# Recognizing an acidic, greasy helical face on a RelE toxin: changes in an antibody Fv

The target is the addiction module toxin RelE from an unclassified Candidatus Omnitrophota bacterium, and the binder is an antibody Fv made of VH and VL. Structures and outcomes alike are computed: the judgments of binding rest on interface scores from predicted structures, not on measurement.

Target sequence: MLNYYENFLVYKGAHYAVYFHAETKDSSIVNEYFERCDDVAQASLLFLVKTMADIGHIYNENKFRIEDRQNKIYCFKPREERFFCFFFTGKKIIITSAYTKKKQKLDRHELKKAIQIRREYSS

Starting design: VH: DVQLQESGPGLVKPSQSLSLTCSVTGYSNTYGYRDSWIRQFPGNKLEWMGYIRYSDRKDFNPSLKSRFSITRDTSKNQFFLKLNSVTTEDTATYYCTRHRLKGGIMEFWGQGTSVTVSS VL: DIQLTQTTSSLSASLGDRVTISCRASQDLGFAVNWYQQKPDGTVKLLIYYIGMLASGVPSRFTASGSGRDYSLAISNLEQEDIATYFCQQFEEDPKTFGGGTKLEIK

Co-folded model of the target and the binder:
Amino acid sequence: MLNYYENFLVYKGAHYAVYFHAETKDSSIVNEYFERCDDVAQASLLFLVKTMADIGHIYNENKFRIEDRQNKIYCFKPREERFFCFFFTGKKIIITSAYTKKKQKLDRHELKKAIQIRREYSS
Amino acid sequence: DVQLQESGPGLVKPSQSLSLTCSVTGYSNTYGYRDSWIRQFPGNKLEWMGYIRYSDRKDFNPSLKSRFSITRDTSKNQFFLKLNSVTTEDTATYYCTRHRLKGGIMEFWGQGTSVTVSS
Amino acid sequence: DIQLTQTTSSLSASLGDRVTISCRASQDLGFAVNWYQQKPDGTVKLLIYYIGMLASGVPSRFTASGSGRDYSLAISNLEQEDIATYFCQQFEEDPKTFGGGTKLEIK
């Protein structure tokens, strides 16, 4: 059951459906991360997710941008949180993992985690 | 769907403690609930009292912090309010709420229970 | 604490009308604004969250908008079931606070 993300729908819009990656049918590490976020951070992510799902793009790179062109890893940037994601088949976006930004530069260890998670969808 | 129901005494004497139970039924989600208490005073004013997170962390309205507590029993899918040293100004309708995934909202509400603090 | 003011405490309108309920904040809220409906029997439900997102099961005749300090809820094609009190709520900072409510009557 490698498609456990289907149990963790975040929002379905006109252009995309957005999901959290899940390790089991009942657990998602990034969903648990999101649930521990404060109210404004949660709301900020959901606002960006809704915009992407309904409109199909976010041009403001302070809110959403590509972070690894080789593996096509993107990032939602709500407040100080960073939620990595990628575009999947069937007009889906999978949010792989997240962390709280503590430095100005991208955390490359966290980016590697997102890349590794995406590879599970290609194998 | 998720349903919430408050229960407890409708009358409490000043200086005593108010205890209320919220019972939650419907589908269960294993993660991400924040469970809250809201009260509505005579005259319609609503006050957020605080919530308990999935991790047992608690956040309270500063005006209530020393008197107010939230606890839970996950095996019974219940959470509880305790408000110490009540006065007539604590007379209100008390609502319990639960939300998941959507920070900053009160997504599902109980029916409310009326509590009068009176001699 | 952030104060939310709903200057209209009560309004009356006819079936089929469009009404607008205002909410003004003591500071900028950004998108951190929600709206609730309280029926006469005391039951409360979420209507709109994060400025303008409809909660599940809420008809599209409910809309909301705003920015900065000024927010509004609009109800078009008023129906009998819309008799209720409407509250705005902020979560930009704790404690979460509510407006004083606007009671809608239909006649």

Residues are numbered sequentially along each chain as shown. Binder residues carry the label VH or VL; residues without one belong to the target.

The site poses a mixed problem. Much of it is helical, and acidic residues (Glu32, Glu35, Asp39) lie near greasy ones (Phe34, Ala43, Leu46, Phe47), with Arg36 and Lys50 adding positive charge. A binder must pair charges without giving up nonpolar contact. In the starting model, VH Arg34 and VL Lys96 form salt bridges with Asp39, VH Leu101 packs against Phe34, and VL Phe31, Tyr50 and Met53 cover Ala43, Ser44, Phe47 and Lys50. This starting design is the first reference.

## VH T30K + VH R34H

Consider T30K + R34H, both in CDR-H1. Relative to the reference, the predicted affinity of this design is greatly lowered, and the reference stays. VH Thr30 has no steady target contact to lose, whereas VH Arg34 forms a salt bridge with Asp39. The model places neither new side chain dependably. Histidine is mostly uncharged at neutral pH, so a weaker match to Asp39 is a likely factor, though the pair leaves the blame unassigned.

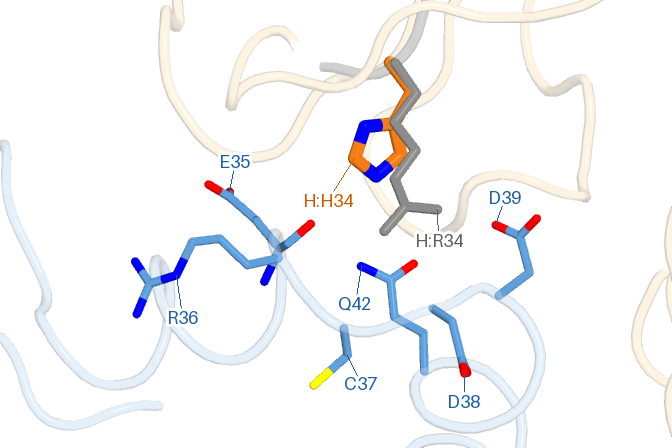
VH R34H laid onto the earlier design's pose, with the old side chain in gray, the new one in orange and target residues Glu35 to Asp39 and Gln42 in blue. The close-ups each come from a single predicted structure, whose polar contacts are dashed; the text follows the consensus of the predictions, so the two can differ.

## VH S55E + VH G104F

The predicted effect of S55E in CDR-H2 with G104F in CDR-H3, judged against the reference, is an improvement, and both changes are carried forward. VH Ser55 makes no steady contact; VH Glu55 comes lightly against Glu35 and Arg36, where attraction to the arginine may help. VH Gly104 grazes Asp39, and VH Phe104 has no steady contact at all, so its role is unexplained. VH Arg53 also gains a salt bridge with Asp39. The model does not separate the two contributions.

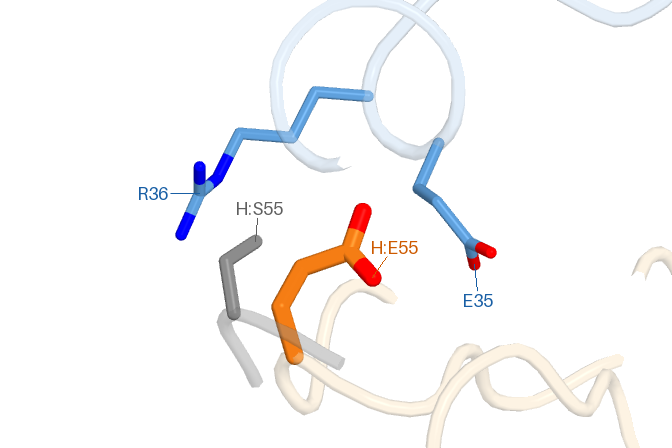
VH S55E beside target residues Glu35 and Arg36.

## VL F31R + VL M53I

If we introduce F31R in CDR-L1 and M53I in CDR-L2, what we expect to see is much tighter binding, and this design becomes the reference. VL Phe31 rests on Ser44 and Phe47; VL Arg31 keeps only Phe47. VL Ile53 holds the same Phe47 and Lys50 contacts as VL Met53, as one nonpolar side chain replacing another might. Nearby, VL Tyr49 now packs on Ala43 and VL Tyr50 reaches Ser44, while VH Arg53 loses its salt bridge with Asp39. These modest shifts do not fully explain so large a predicted gain.

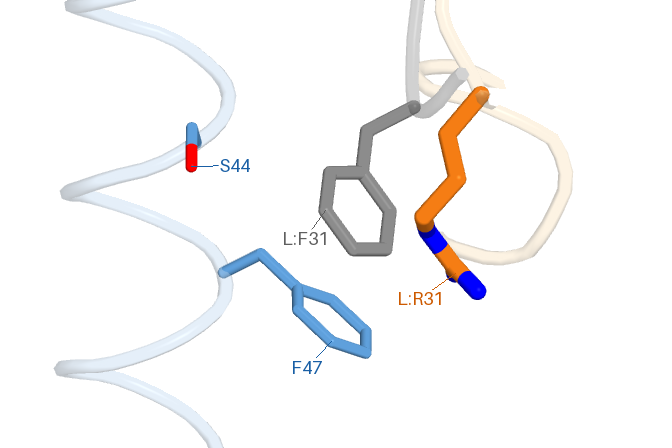
VL F31R beside target residues Ser44 and Phe47.

## VH E55V + VL Y50I

Applied to the reference, E55V + Y50I strongly disfavors binding in the prediction, and neither change is kept. In the reference, VH Glu55 forms a salt bridge with Arg36; VH Val55 still packs on Glu35 and Arg36 but cannot pair charges. VL Tyr50 spans Ala43, Ser44 and Phe47, while VL Ile50 holds only Ala43. VL Tyr49 also leaves Ala43, and VL Ile53 leaves Phe47. Lost charge and lost aromatic surface are both plausible causes, and they cannot be told apart here.

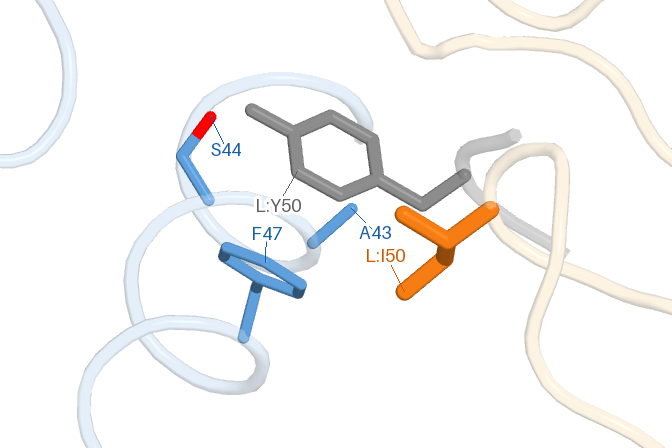
VL Y50I beside target residues Ala43, Ser44 and Phe47.

## VL Y50H

Consider Y50H, a single change in CDR-L2. Relative to the reference, the predicted affinity of this design is greatly lowered, and the reference stands. VL Tyr50 lies across Ala43, Ser44 and Phe47; the model finds no dependable placement for VL His50. Histidine is smaller and more polar than tyrosine, which probably suits this largely nonpolar patch less well. With nothing else altered, the predicted loss belongs to this position.

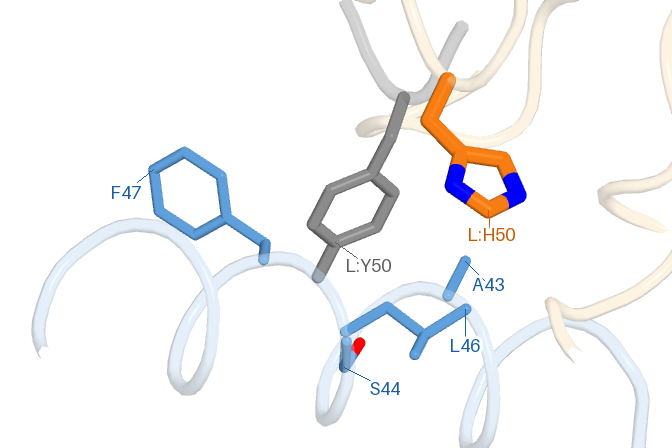
VL Y50H beside target residues Ala43, Ser44, Leu46 and Phe47.

## VH G103Y + VL Y50L

The predicted effect of G103Y in CDR-H3 with Y50L in CDR-L2, judged against the reference, is a large reduction, and neither is kept. VH Gly103 forms a hydrogen bond, backbone to backbone, with Val10, and VL Tyr50 packs on Ala43, Ser44 and Phe47. Neither replacement settles into a reliable position. Leucine is greasy but lacks tyrosine's aromatic ring, and a bulky side chain at VH 103 may crowd the backbone contact; the design does not show which matters more.

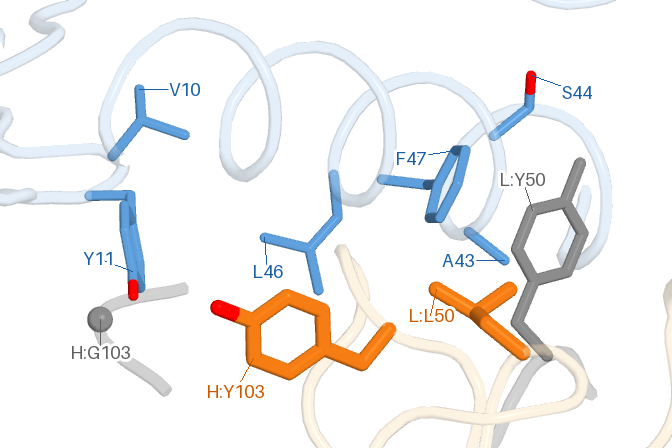
VL Y50L and VH G103Y laid onto the earlier design's pose, with target residues Val10, Tyr11, Ala43, Ser44, Leu46 and Phe47.

## VH Y51R + VH K102S

If we introduce Y51R in CDR-H2 and K102S in CDR-H3, what we expect to see is looser binding, and the reference is unchanged. VH Tyr51 only grazes Asp39, whereas VH Arg51 forms a salt bridge with it, and VH Arg34 gains a hydrogen bond to the backbone of Glu35. Against this, VH Lys102 gives up a hydrogen bond to Asn31, packing on Phe34 and a salt bridge with Glu35. VH Ser102 leaves only faint contact with Val10, Phe34 and Glu35. Serine's short side chain may be the greater cost, but the changes are tested together.

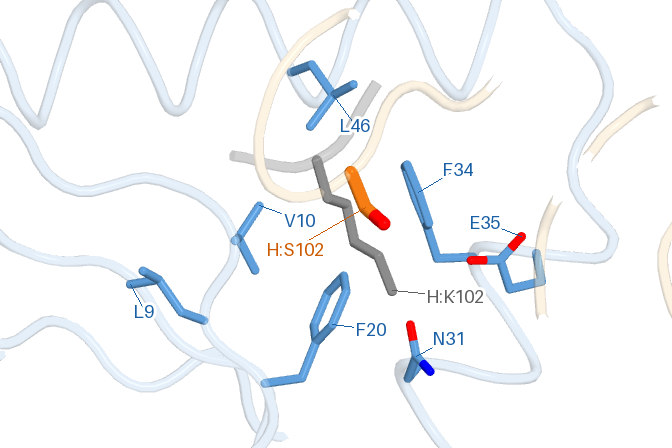
VH K102S beside target residues Leu9, Val10, Phe20, Asn31, Phe34, Glu35 and Leu46.

## VH Y54G + VL E92Y

Applied to the reference, Y54G in CDR-H2 with E92Y in CDR-L3 strongly disfavors binding in the prediction; neither is carried forward. VH Tyr54 packs on Glu35 and Arg36, and glycine has no side chain to do so. VL Glu92 forms a salt bridge with Arg79, while the uncharged VL Tyr92 merely brushes Val40. The salt bridges from VH Glu55 to Arg36 and from VH Lys102 to Glu35 disappear as well. Both changes remove plausible sources of binding, and their shares are unknown.

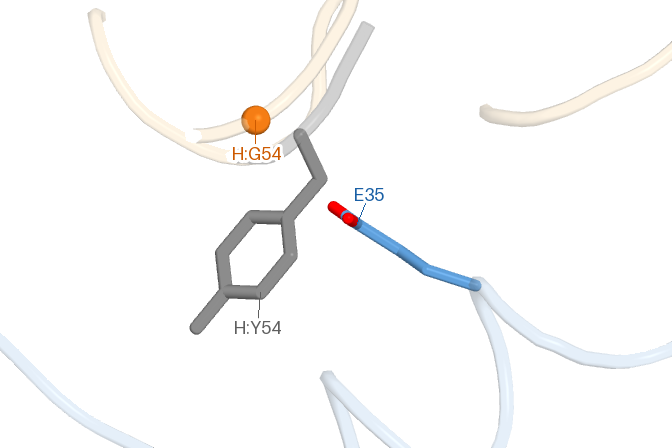
VH Y54G beside target residue Glu35, with the old binder laid onto the new pose.

## VH R34Y + VH R53K

Consider R34Y + R53K, in CDR-H1 and CDR-H2. Relative to the reference, the predicted affinity of this design is greatly lowered, and the reference stays. VH Arg34 packs on Asp39, forms a salt bridge with it and hydrogen-bonds to Gln42. VH Arg53 hydrogen-bonds to the backbone of Cys37. The model places neither replacement with confidence. Tyrosine's missing positive charge is a likely problem opposite Asp39; lysine keeps its charge, so the part played by R53K is less clear.

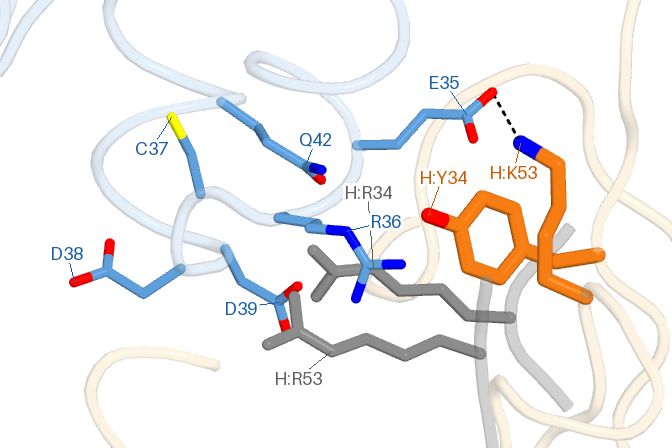
VH R34Y and VH R53K beside target residues Glu35 to Asp39 and Gln42.

## VH L101G + VL I53L

The predicted effect of L101G in CDR-H3 with I53L in CDR-L2, judged against the reference, is a large reduction, and both changes are dropped. VH Leu101 packs on Gln42 and Leu46; glycine leaves no steady contact there. VL Leu53 stays on Phe47 but loses Lys50. VH Lys102 also loses its hydrogen bond to Asn31 and its salt bridge with Glu35. The missing nonpolar side chain at VH 101 is a reasonable suspect, not an isolated cause.

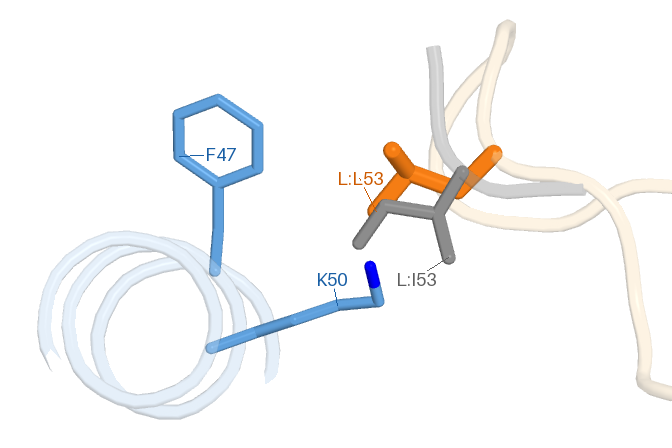
VL I53L beside target residues Phe47 and Lys50.

## VH Y51P

If we introduce Y51P in CDR-H2, what we expect to see is much looser binding, so the reference remains. VH Tyr51 touches Asp39 only lightly, and VH Pro51 has no steady contact. The whole pose shifts: VH Phe104 now packs on Asp39, Gln42 and Ala43, while VH Arg34 loses its salt bridge with Asp39 and its hydrogen bond to Gln42, and VH Tyr54 leaves Glu35. The new greasy contact probably cannot repay the lost charge pairing.

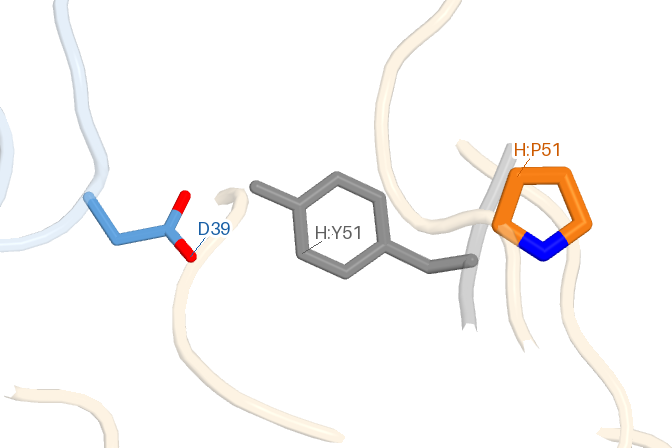
VH Y51P beside target residue Asp39.

## VH L101V + VL R31V

Applied to the reference, L101V in CDR-H3 with R31V in CDR-L1 strongly disfavors binding in the prediction, and neither is kept. VH Leu101 packs on Gln42 and Leu46; the smaller valine keeps Gln42 alone. VL Val31 holds Phe47, as VL Arg31 does, and adds Ala43, while VL Tyr50 gains Leu46. Elsewhere, VH Tyr54 leaves Glu35, VH Glu55 loses its salt bridge with Arg36, and VH Lys102 loses its hydrogen bond to Asn31. Valine's smaller size at VH 101 may contribute, but the pair is not separated.

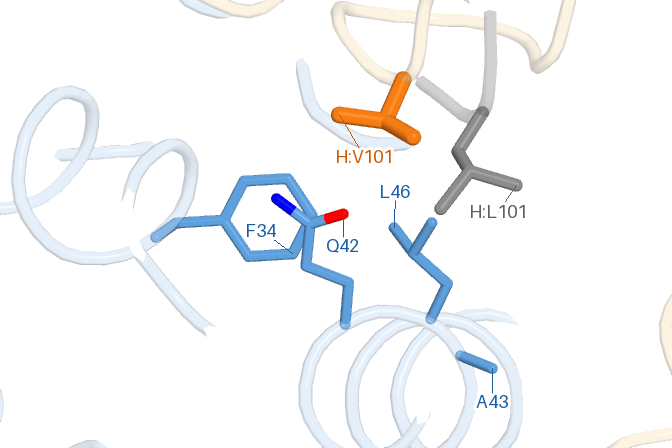
VH L101V beside target residues Phe34, Gln42, Ala43 and Leu46.

## VH R34K

Consider R34K, alone in CDR-H1. Relative to the reference, the predicted affinity of this design is raised, and it becomes the new reference. VH Lys34 keeps the salt bridge with Asp39 and the hydrogen bond to Gln42, though not arginine's packing on Asp39. VH Arg53 gains a salt bridge with Asp39, and VH Arg57 a hydrogen bond to the backbone of Arg36; VH Leu101 leaves Leu46. Lysine's retained positive charge likely explains why the change is tolerated, and the neighbors' new polar contacts may supply the gain.

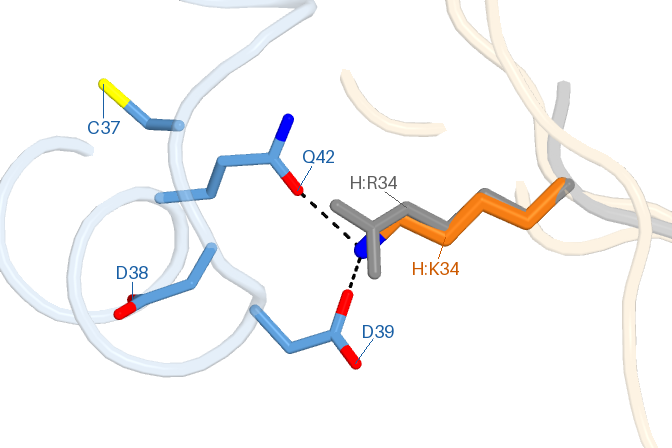
VH R34K beside target residues Cys37, Asp38, Asp39 and Gln42.

## VH K102L

The predicted effect of K102L in CDR-H3, judged against the reference, is neutral, and the change is not carried forward. VH Lys102 packs on Phe20 and hydrogen-bonds to Asn31. VH Leu102 gives up that hydrogen bond but packs on Val10, Phe20 and Phe34. Greasy contact probably offsets the lost polar one.

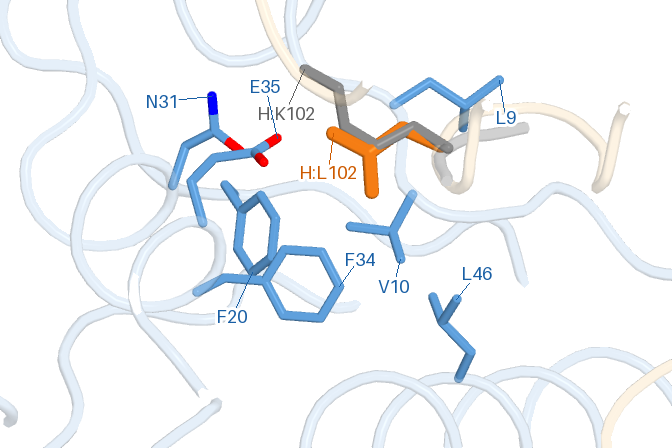
VH K102L beside target residues Leu9, Val10, Phe20, Asn31, Phe34, Glu35 and Leu46.

## VH K102L + VL G52S

If we introduce K102L with G52S in CDR-L2, what we expect to see is much looser binding, and the reference stays. VH Leu102 now packs on Leu46, and VL Ser52 loses the faint touch that VL Gly52 has on Phe47. VH Phe104 gains Asp39, but the hydrogen bonds from VH Arg57 to the backbone of Arg36 and from VH Gly103 to Val10 vanish, as does VL Tyr49's packing on Ala43. Since K102L alone is neutral, suspicion falls on G52S or on the combination.

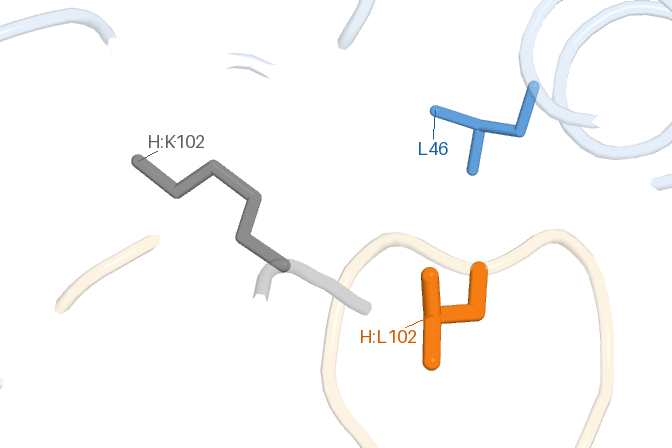
VH K102L, from the design that also carries VL G52S, beside target residue Leu46, with the old binder laid onto the new pose.

## VH K102L + VL V33L

Applied to the reference, K102L with V33L in CDR-L1 strongly disfavors binding in the prediction, and neither is kept. VH Leu102 again packs on Leu46, and VL Tyr49 leaves Ala43. VL residue 33 has no steady target contact before or after, so the contacts do not explain the size of the loss. With K102L neutral alone, V33L or the pairing is implicated.

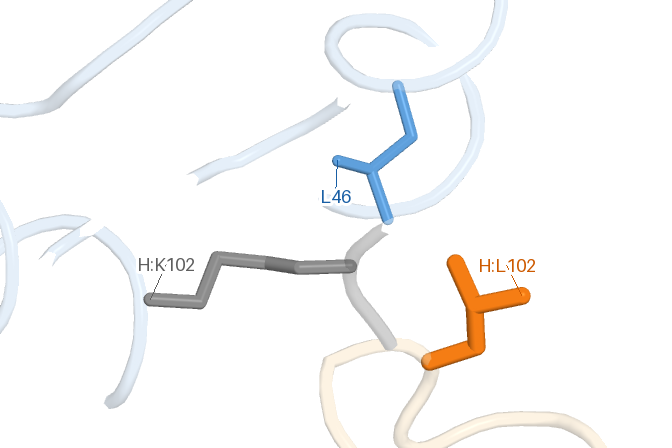
VH K102L, from the design that also carries VL V33L, beside target residue Leu46, with the old binder laid onto the new pose.

## VH K102L + VH G103S

Consider K102L + G103S, neighbors in CDR-H3. Relative to the reference, the predicted affinity of this design is greatly lowered, and the reference stands. The reference has VH Lys102 on Phe20 and Asn31, and VH Gly103 paired backbone to backbone with Val10; neither new residue is placed dependably. Because K102L alone is neutral, G103S or the combination is the likelier source. Even serine's small side chain may be unwelcome where glycine has none.

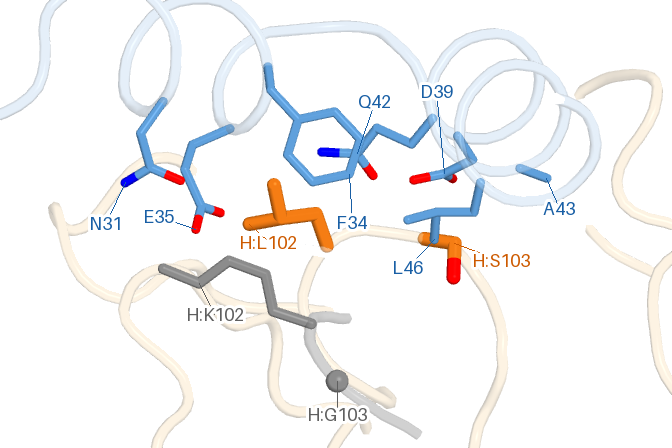
VH K102L and VH G103S laid onto the earlier design's pose, with target residues Asn31, Phe34, Glu35, Asp39, Gln42, Ala43 and Leu46.

## The overall best design

The best design is the one that introduces VH R34K. It also carries VH S55E + G104F and VL F31R + M53I, and its predicted binding is far better than that of the starting design.

Final design: VH: DVQLQESGPGLVKPSQSLSLTCSVTGYSNTYGYKDSWIRQFPGNKLEWMGYIRYEDRKDFNPSLKSRFSITRDTSKNQFFLKLNSVTTEDTATYYCTRHRLKGFIMEFWGQGTSVTVSS VL: DIQLTQTTSSLSASLGDRVTISCRASQDLGRAVNWYQQKPDGTVKLLIYYIGILASGVPSRFTASGSGRDYSLAISNLEQEDIATYFCQQFEEDPKTFGGGTKLEIK

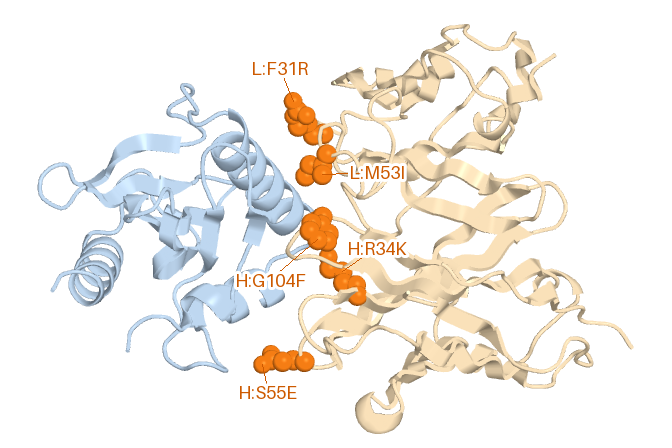
The whole final complex, with the target in pale blue, the binder in pale orange and the side chains that differ from the start as orange spheres.

## What this target wants from a binder

The predictions favor positive charge facing Asp39. At VH 34, lysine does better than arginine, while the designs with histidine or tyrosine fare badly, though each carries a second change. VH Arg53 and VL Lys96 face the same acid. VH Glu55 and VL Glu92 offer the opposite charge to Arg36 and Arg79; designs that remove either fare badly, again alongside other changes.

Over Ala43, Ser44 and Phe47, the predictions favor tyrosine at VL 50. Histidine fails there on its own, and isoleucine and leucine fail in combinations. Isoleucine at VL 53 suits Phe47 and Lys50, and leucine at VH 101 looks preferable to valine or glycine, with the same caution about paired changes.

In CDR-H3, VH 102 accepts either lysine or leucine, but serine may be too short. Glycine at VH 103 seems best left alone, since both designs that add a side chain there lose heavily. Proline at VH 51 is best avoided, as it shifts the pose. VL Gly52 and Val33 also merit caution, even though their direct contacts are faint or absent.